The surface this nanobody covers is largely helical, with a patch of hydrophobic side chains beside a row of glutamates. It belongs to a ribonuclease PIN domain-containing protein from Candidatus Diapherotrites. Every structure and effect described here comes from computer prediction, and none has been confirmed by experiment.

The target sequence is MIYILDAAALLNNESFRFEEGDRYYTTSGVLSEWRDVRSRILAQSGIAQGALIITDPCPVSIEITMEKAEQSGTRLGGNDISLIALAAEFHSRREKFIVLTDDYSVQNVLKKIGVEFRGVMHRKIKGHRSFKGQE

The starting nanobody is QVQLQESGGGLVQPGGSLRLSCAASGSLSNVRALGWYRQAPGKQREPVAISTSGGNIYYAEPVKGRFTISRDNAQNKVYLQMNSLKPEDTAVYYCWLRLRGSTRSSWGQGTQVTVSS

Folding the sequences together gives this model.
């Protein structure tokens, strides 16, 4: 599975690990938010192993994302804009992927563009839904 | 086609300032969006700032509060004011724009900014 990581994926999940057979992408802006020692070491290890790829969206994708956020009435920071723009590029290429984010404003824009997302604790969904039947 | 030429790069000490200029060969009145990207050695080109004709401005988080994009429509120039420069700002800076009704991006040749003691 391909995952696009928001900053919270490492910051808000102390159990996060780069899983074998999955591939992970994020932007340089999100990478810069991982300033604590644990997140930095984990990100650096993921990059060195080739599991985490740092890539940024093209300017047209950022422009379009800014328009969609404005149309939705959603306030987004620059790292959120660039992350969503990257996801839109993957979506336009018909890549199968999931965005990991807890940010409600990011999720609202992702819904509008038809991009699948999950909370940072729920990146693999099929098994997680079984616990709802036991609530 | 709009041709773009950057200037104003150079060597500066940490904490210093530079103002990048981008001269456009045509009118900026028909620009849908314009901005700046940068590329450090061995890295992918990354966004710095983008301004749309609708008045929205994007700044990459590492530069927010330190860099300011502006333009002079009378002189057909785009500017990037860079303050409180850090060694991690070292890169080639590229001017970019897109005209209304075009899917093609116009890119400059780039100008080197080096922040070093």
């Amino acid at each position: 599975m391909i995952y696009i990581l928001d900053a919270a994926a490492l910051l808000n999940n102390e159990s996060f690990r780069f899983e074998e057979g999955d591939r992970y992408y994020t932007t340089s802006g999100v990478l810069s938010e991982w300033r604590d020692v644990r997140s930095r070491i984990l990100a650096q290890s993921g990059i060195a192993q080739g599991a985490l790829i740092i890539t940024d969206p093209c300017p047209v994708s950022i422009e379009i994302t800014m328009e969609k956020a404005e149309q939705s009435g959603t306030r987004l920071g620059g790292n959120d804009i660039s992350l969503i723009a990257l996801a839109a590029e993957f979506h336009s290429r018909r890549e199968k992927f999931i965005v990991l984010t807890d940010d409600y404003s990011v999720q609202n824009v992702l819904k509008k563009i038809g991009v699948e997302f999950r909370g940072v604790m729920h990146r693999k969904i099929k098994g997680h839904r079984s616990f709802k039947g036991q609530e | 086609q709009v041709q773009l030429q950057e200037s104003g790069g150079g060597l500066v000490q940490p904490g210093g300032s530079l103002r990048l200029s981008c001269a456009a060969s045509g009118s900026l009145s028909n620009v849908r969006a314009l901005g700046w990207y940068r590329q450090a050695p061995g890295k992918q080109r990354e966004p710095v700032a983008i301004s749309t004709s609708g008045g929205n401005i994007y700044y990459a988080e590492p530069v927010k509060g330190r860099f300011t994009i502006s333009r002079d429509n009378a002189q057909n120039k785009v500017y990037l004011q860079m303050n409180s420069l850090k060694p991690e700002d070292t890169a080639v800076y590229y001017c970019w724009l897109r005209l209304r009704g075009s899917t093609r991006s116009s890119w400059g040749q780039g100008t080197q900014v080096t922040v070093s003691s």

Numbering runs sequentially along each chain, without an antibody scheme. At the start, the binder's Ile50, Thr52 and Tyr58 in CDR2 cover a patch that includes the target's Ile62 and Met66. The binder's Arg32 in CDR1 and Arg98 in CDR3 pair with glutamates, and its Trp96 rests on the target's Pro59. Each mutant is compared with the baseline, the best design so far.

What happens with alanine in place of Thr52 and phenylalanine in place of Tyr58? Predicted affinity falls. Both CDR2 residues originally touch the target's Met66, and the tyrosine also reaches Ile62, Gly78, Ile81 and Ser82. The mutant has no reliable binding geometry, so its contacts cannot be read. Alanine may cover too little of the methionine, but the two replacements cannot be separated here.

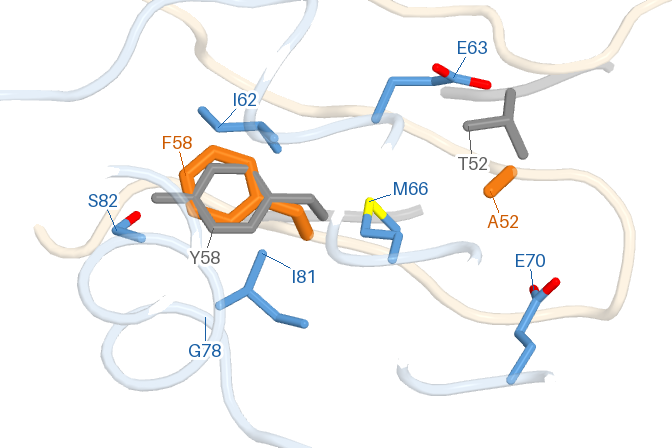
Phenylalanine in place of Tyr58 and alanine in place of Thr52 near the target's Ile62, Met66 and Ile81, with old side chains gray, new ones orange and target residues blue. In every panel, a dashed line is a polar contact in that particular model; a bond that most other predictions lack is treated as absent in the text.

How about asparagine in place of Thr52, arginine in place of Tyr58 and valine in place of Trp96? Predicted binding is greatly reduced. The mutant cannot be placed on the target with confidence. Arginine would bring a charge to a mostly nonpolar patch, and valine offers the target's Pro59 far less surface than tryptophan, so either might contribute.

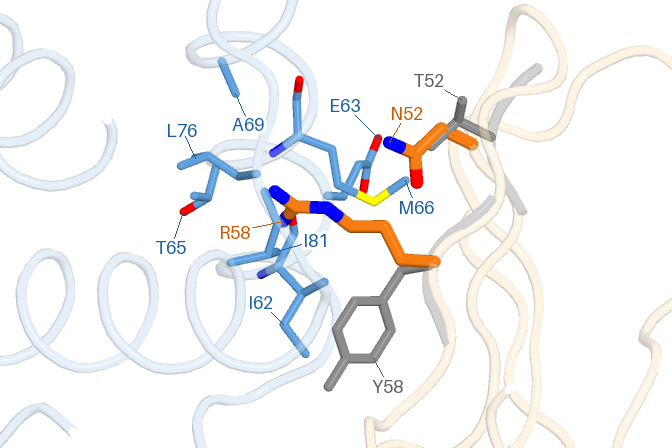
Arginine in place of Tyr58 and asparagine in place of Thr52, overlaid on the earlier pose near the target's Ile62, Met66 and Ile81.

What do phenylalanine in place of Ile57 and histidine in place of Arg98 do? The pair is predicted to be severely damaging. The binder's Ile57 only grazes the target's Met66, whereas its Arg98 forms a salt bridge with Glu63. No dependable pose emerges, but a shorter, mostly neutral histidine would be a poor substitute in that bridge.

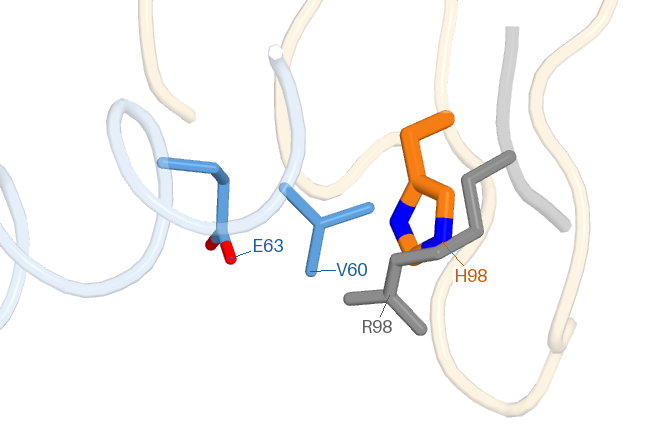
Histidine in place of Arg98, with the target's Val60 and Glu63.

Suppose we put tryptophan in place of Tyr58 and methionine in place of Trp96? Predicted affinity falls steeply, and the binding arrangement becomes uncertain. One replacement enlarges the ring over the target's Ile62 and Met66, while the other removes the ring on Pro59. This mutant alone cannot tell us which matters more.

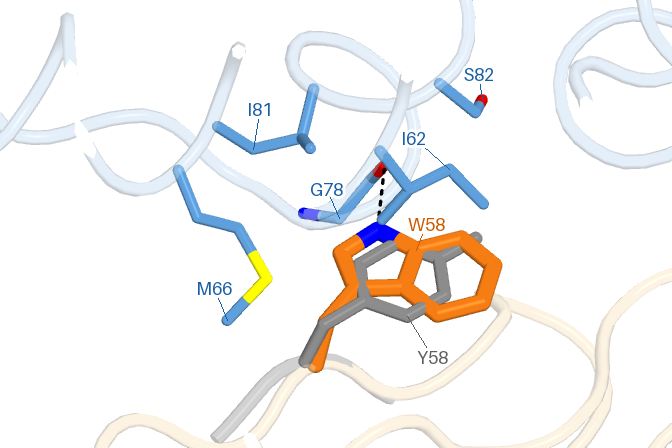
Tryptophan in place of Tyr58, with the target's Ile62, Met66, Gly78, Ile81 and Ser82.

What follows from serine in place of Ala33, phenylalanine in place of Tyr58 and proline in place of Arg104? Predicted binding is improved. Serine in CDR1 keeps alanine's contact with the target's Glu63 and adds a hydrogen bond to it, while the binder's Arg32 also settles against that glutamate. Phenylalanine touches the same residues as tyrosine, and position 104 in CDR3 has no lasting contact before or after. The hydrogen bond is a plausible cause, though credit belongs to the set. All three replacements enter the baseline.

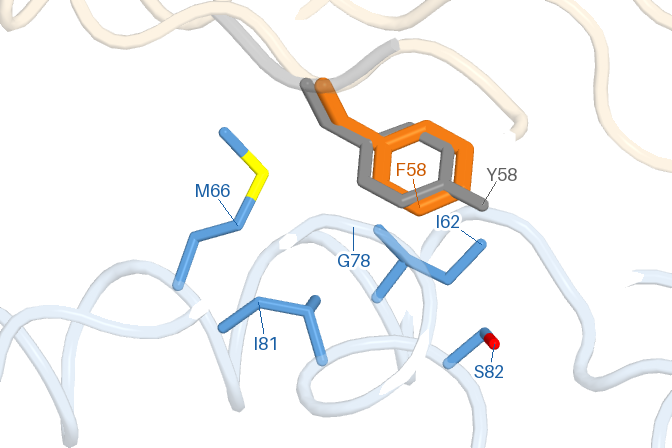
Phenylalanine in place of Tyr58, with the target's Ile62, Met66, Gly78, Ile81 and Ser82.

And asparagine in place of Thr52 with threonine in place of Ile57? The combination is predicted to be advantageous. Asparagine stays against the target's Met66, and its longer amide side chain also hydrogen bonds to Glu70, which may suit this border between nonpolar and acidic surface. Position 57 still only brushes Met66. Both replacements are carried forward, and asparagine's earlier appearance in a poor mutant shows how easily companions can obscure a replacement's effect.

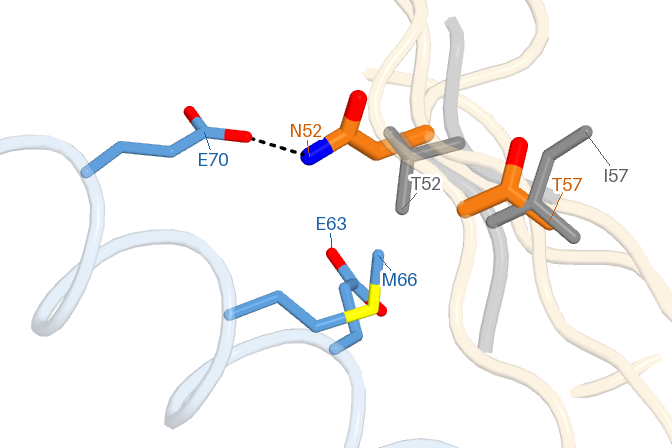
Asparagine in place of Thr52 and threonine in place of Ile57, with the target's Glu63, Met66 and Glu70.

What does phenylalanine in place of Trp96 do on its own? Predicted affinity drops sharply. Either ring lies against the target's Pro59, so the contacts do not explain the loss. The larger indole may fill the space better or support the binder's CDR3. Both earlier mutants lacking this tryptophan also fared very poorly.

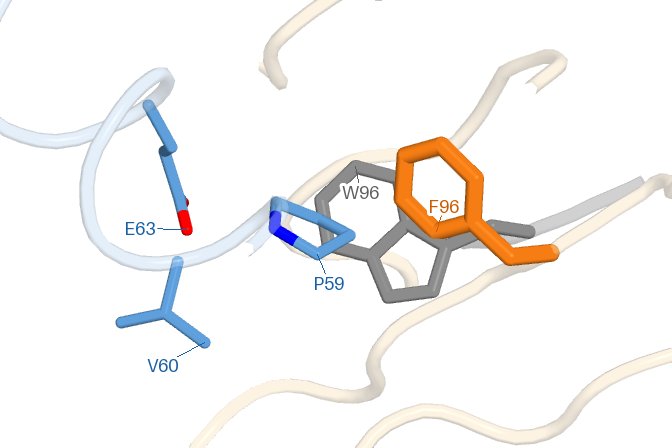
Phenylalanine in place of Trp96, with the target's Pro59, Val60 and Glu63.

What is the effect of tryptophan in place of Phe58? It is predicted to be tolerated, without a gain. The new ring keeps the target's Ile62 and hydrogen bonds to Ser82, but gives up Met66, Gly78 and Ile81. The binder shifts: its Asn52 and Ser53 gain hydrogen bonds to the Met66 backbone and Glu70, respectively, while its framework residues Tyr37 and Glu46 lose bonds elsewhere. These exchanges seem to cancel, and phenylalanine stays.

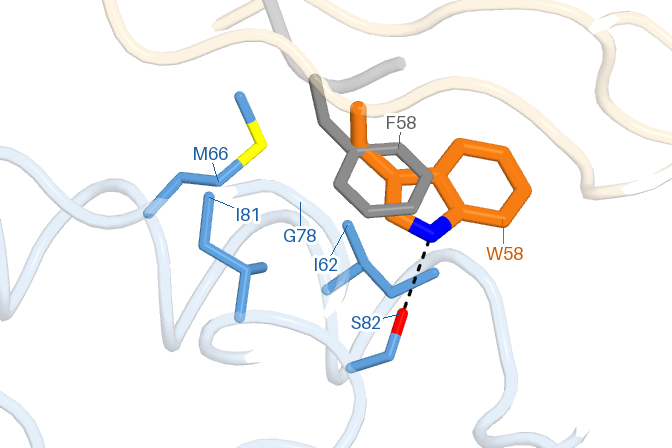
Tryptophan in place of Phe58, with the target's Ile62, Met66, Gly78, Ile81 and Ser82.

How does leucine in place of Ser33 fare? Predicted affinity rises. Serine's hydrogen bond to the target's Glu63 is gone, but leucine spans Glu63, Met66 and Glu67, probably benefiting from the methionine and the glutamates' nonpolar stems. The binder moves, so that its Arg32 trades salt bridges with Glu63 and Glu67 for one with Glu70, and its Tyr37 now hydrogen bonds to Glu63. Leucine joins the baseline.

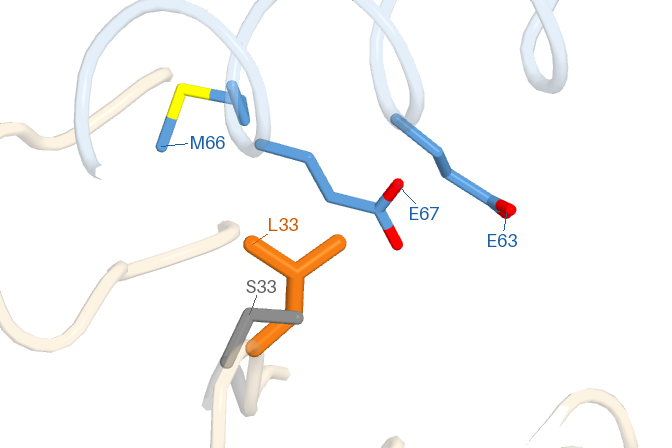
Leucine in place of Ser33, with the old binder overlaid on the new pose beside the target's Glu63, Met66 and Glu67.

What if we now put alanine in place of Leu33 and isoleucine in place of Thr57? Predicted binding is essentially unchanged. Alanine touches only the target's Glu63, and position 57 remains at the margin. The pose shifts again, returning the binder's Arg32 to its bridges with Glu63 and Glu67, which may make up for the lost packing. Leucine is therefore not the only workable choice, though the baseline keeps it along with Thr57.

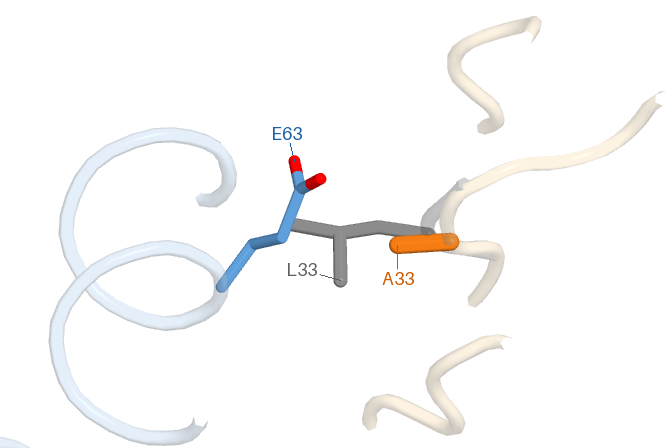
Alanine in place of Leu33, with the old binder overlaid on the new pose beside the target's Glu63.

What comes of phenylalanine in place of Leu33? This replacement is predicted to be highly damaging. Leucine fits against the target's Glu63, Met66 and Glu67, whereas the mutant finds no convincing pose. A rigid ring is probably too bulky for a position that accepts alanine, serine and leucine.

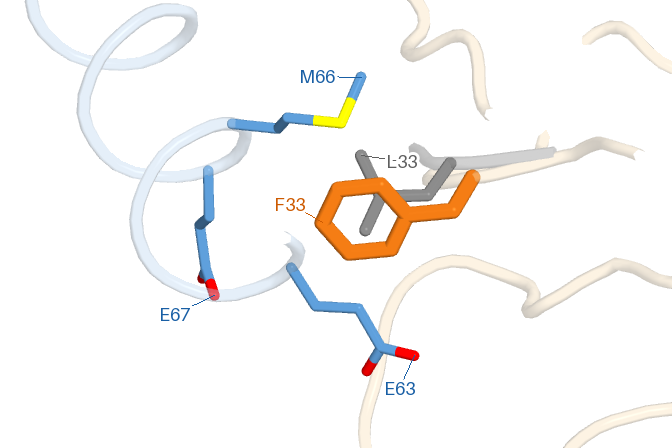
Phenylalanine in place of Leu33, with the target's Glu63, Met66 and Glu67.

Where does asparagine in place of Gly54 take us? Predicted affinity holds about level. Glycine in CDR2 hardly reaches the target's Glu70, while asparagine lies against it and hydrogen bonds to the backbone of Ala69 and Glu70. Such bonds may only repay the cost of displacing water, so added contacts need not mean an advantage. Glycine stays.

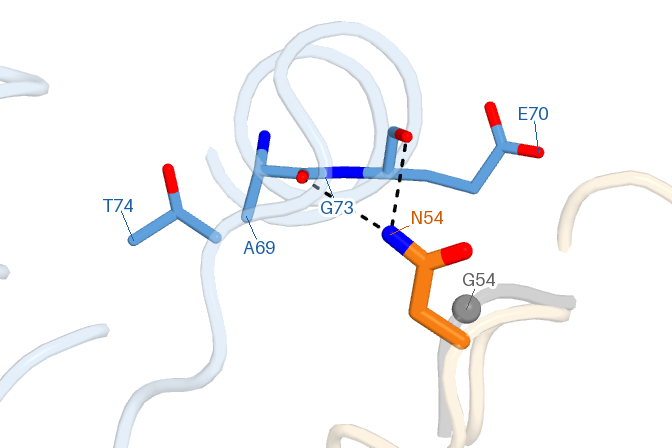
Asparagine in place of Gly54, with the target's Ala69, Glu70, Gly73 and Thr74.

What about methionine in place of Phe58? Predicted binding is strongly reduced. In the current pose, phenylalanine covers the target's Ile62 and Met66, while methionine keeps Ile62 and exchanges Met66 for Ile81. Tryptophan also gave up Met66 with no net predicted cost, so the likelier explanation is that a flexible chain cannot match a broad aromatic face.

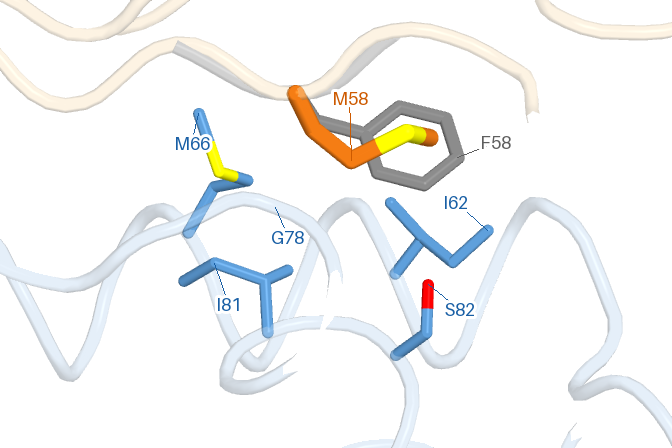
Methionine in place of Phe58, with the target's Ile62, Met66, Gly78, Ile81 and Ser82.

How do isoleucine in place of Leu33 and aspartate in place of Ser51 behave? Predicted affinity falls a long way. Isoleucine holds the target's Glu63 and Met66 but loses Glu67, and position 51 in CDR2 scarcely meets Met66 in either form. Branching near the backbone may fit badly, or the added negative charge may be unwelcome near an acidic helix; neither is tested alone.

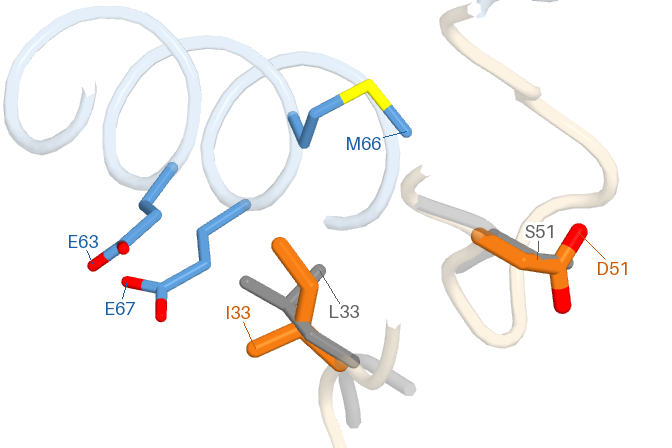
Isoleucine in place of Leu33 and aspartate in place of Ser51, with the target's Glu63, Met66 and Glu67.

What happens with histidine in place of Arg32, leucine in place of Thr57 and glycine in place of Arg98? Together they are predicted to be very damaging. Histidine still touches the target's Glu67 but turns the salt bridge with Glu70 into a hydrogen bond. Glycine abandons the bridges to Glu63 and Glu67, and the binder's Leu33 also loses Glu67. The new leucine only skims Met66 and the stretch from Leu76 to Gly78. Losing positive charge opposite the glutamates is the most plausible cause.

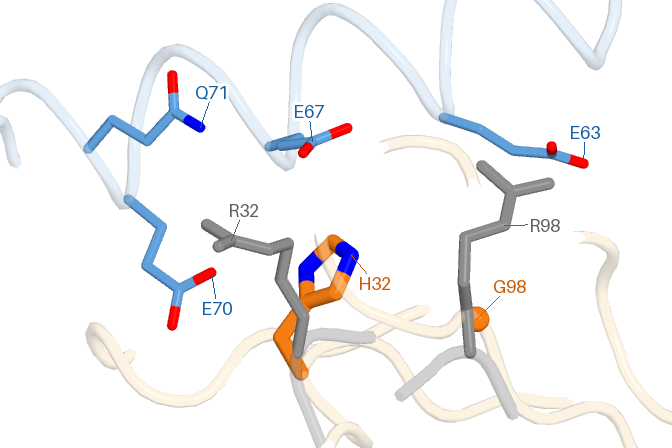
Histidine in place of Arg32 and glycine in place of Arg98, with the target's Glu63, Glu67, Glu70 and Gln71.

And tyrosine in place of Phe58? Predicted binding is about the same. Both rings cover the target's Ile62 and Met66, and the binder's Glu61 picks up a contact with Ser28. The hydroxyl appears to matter little in this setting, and the baseline keeps phenylalanine.

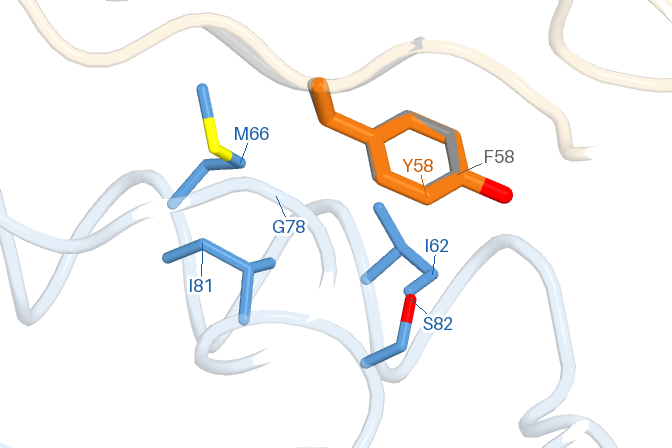
Tyrosine in place of Phe58, with the target's Ile62, Met66, Gly78, Ile81 and Ser82.

What should we expect from aspartate in place of Arg32, phenylalanine in place of Leu33 and histidine in place of Asn56? Predicted affinity plunges, and no trustworthy pose remains. Aspartate puts a negative charge where arginine paired with the target's Glu70, and histidine may disturb asparagine's hydrogen bonds to the backbone of Thr74 and Leu76. Phenylalanine at 33 was already predicted to be highly damaging alone, so we learn little about its companions.

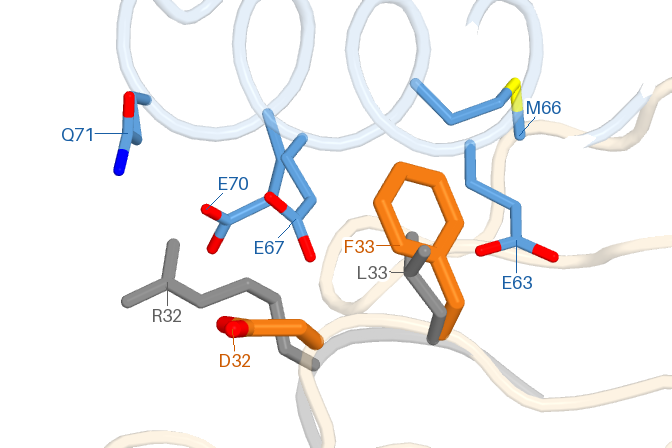
Phenylalanine in place of Leu33 and aspartate in place of Arg32, overlaid on the earlier pose near the target's Glu63, Met66, Glu67 and Glu70.

How do serine in place of Arg32, threonine in place of Asn52 and tyrosine in place of Phe58 work together? Predicted binding is much reduced, with the mutant's position on the target unresolved. Tyrosine alone was tolerated, which points toward the other two replacements. Serine cannot form arginine's salt bridge with the target's Glu70, and threonine may miss asparagine's hydrogen bond to the Met66 backbone and its packing against Glu70.

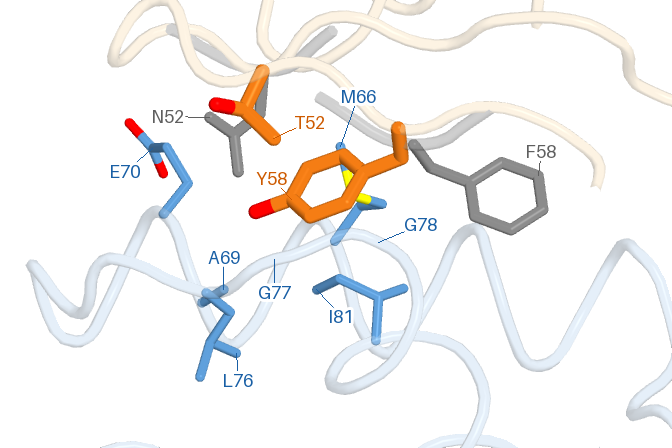
Tyrosine in place of Phe58 and threonine in place of Asn52, overlaid on the earlier pose near the target's Met66, Ala69, Glu70 and Ile81.

The best design overall carries Leu33, Asn52, Thr57, Phe58 and Pro104. Its predicted binding is greatly improved over the start, and its interface is modelled with confidence.

Its sequence is QVQLQESGGGLVQPGGSLRLSCAASGSLSNVRLLGWYRQAPGKQREPVAISNSGGNTFYAEPVKGRFTISRDNAQNKVYLQMNSLKPEDTAVYYCWLRLRGSTPSSWGQGTQVTVSS

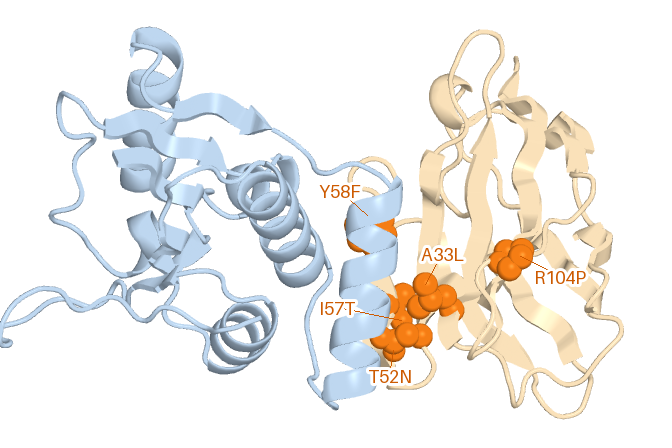
The final complex, with the target pale blue, the binder pale orange and the side chains that differ from the start as orange spheres.

What, then, does this target want from a binder? The predictions favor positive charge along its Glu63, Glu67 and Glu70, supplied by the binder's Arg32, Arg98 and Arg100. They favor an aromatic ring at binder position 58 over the target's Ile62 and Met66, with phenylalanine, tyrosine and tryptophan all workable. Tryptophan is preferred at 96, where it finally rests against the target's Glu63, and leucine suits 33, although alanine can serve in a shifted pose. In CDR2, the favored design uses small polar side chains: Asn52 bonds to the target's Met66 backbone, Ser53 to Glu70, and Asn56 to the backbone of Thr74 and Leu76.

The predictions argue against phenylalanine at binder positions 33 or 96 and methionine at 58. On the weaker evidence of combined replacements, they also discourage removing Arg32 or Arg98 and adding acidic side chains near the target's glutamates.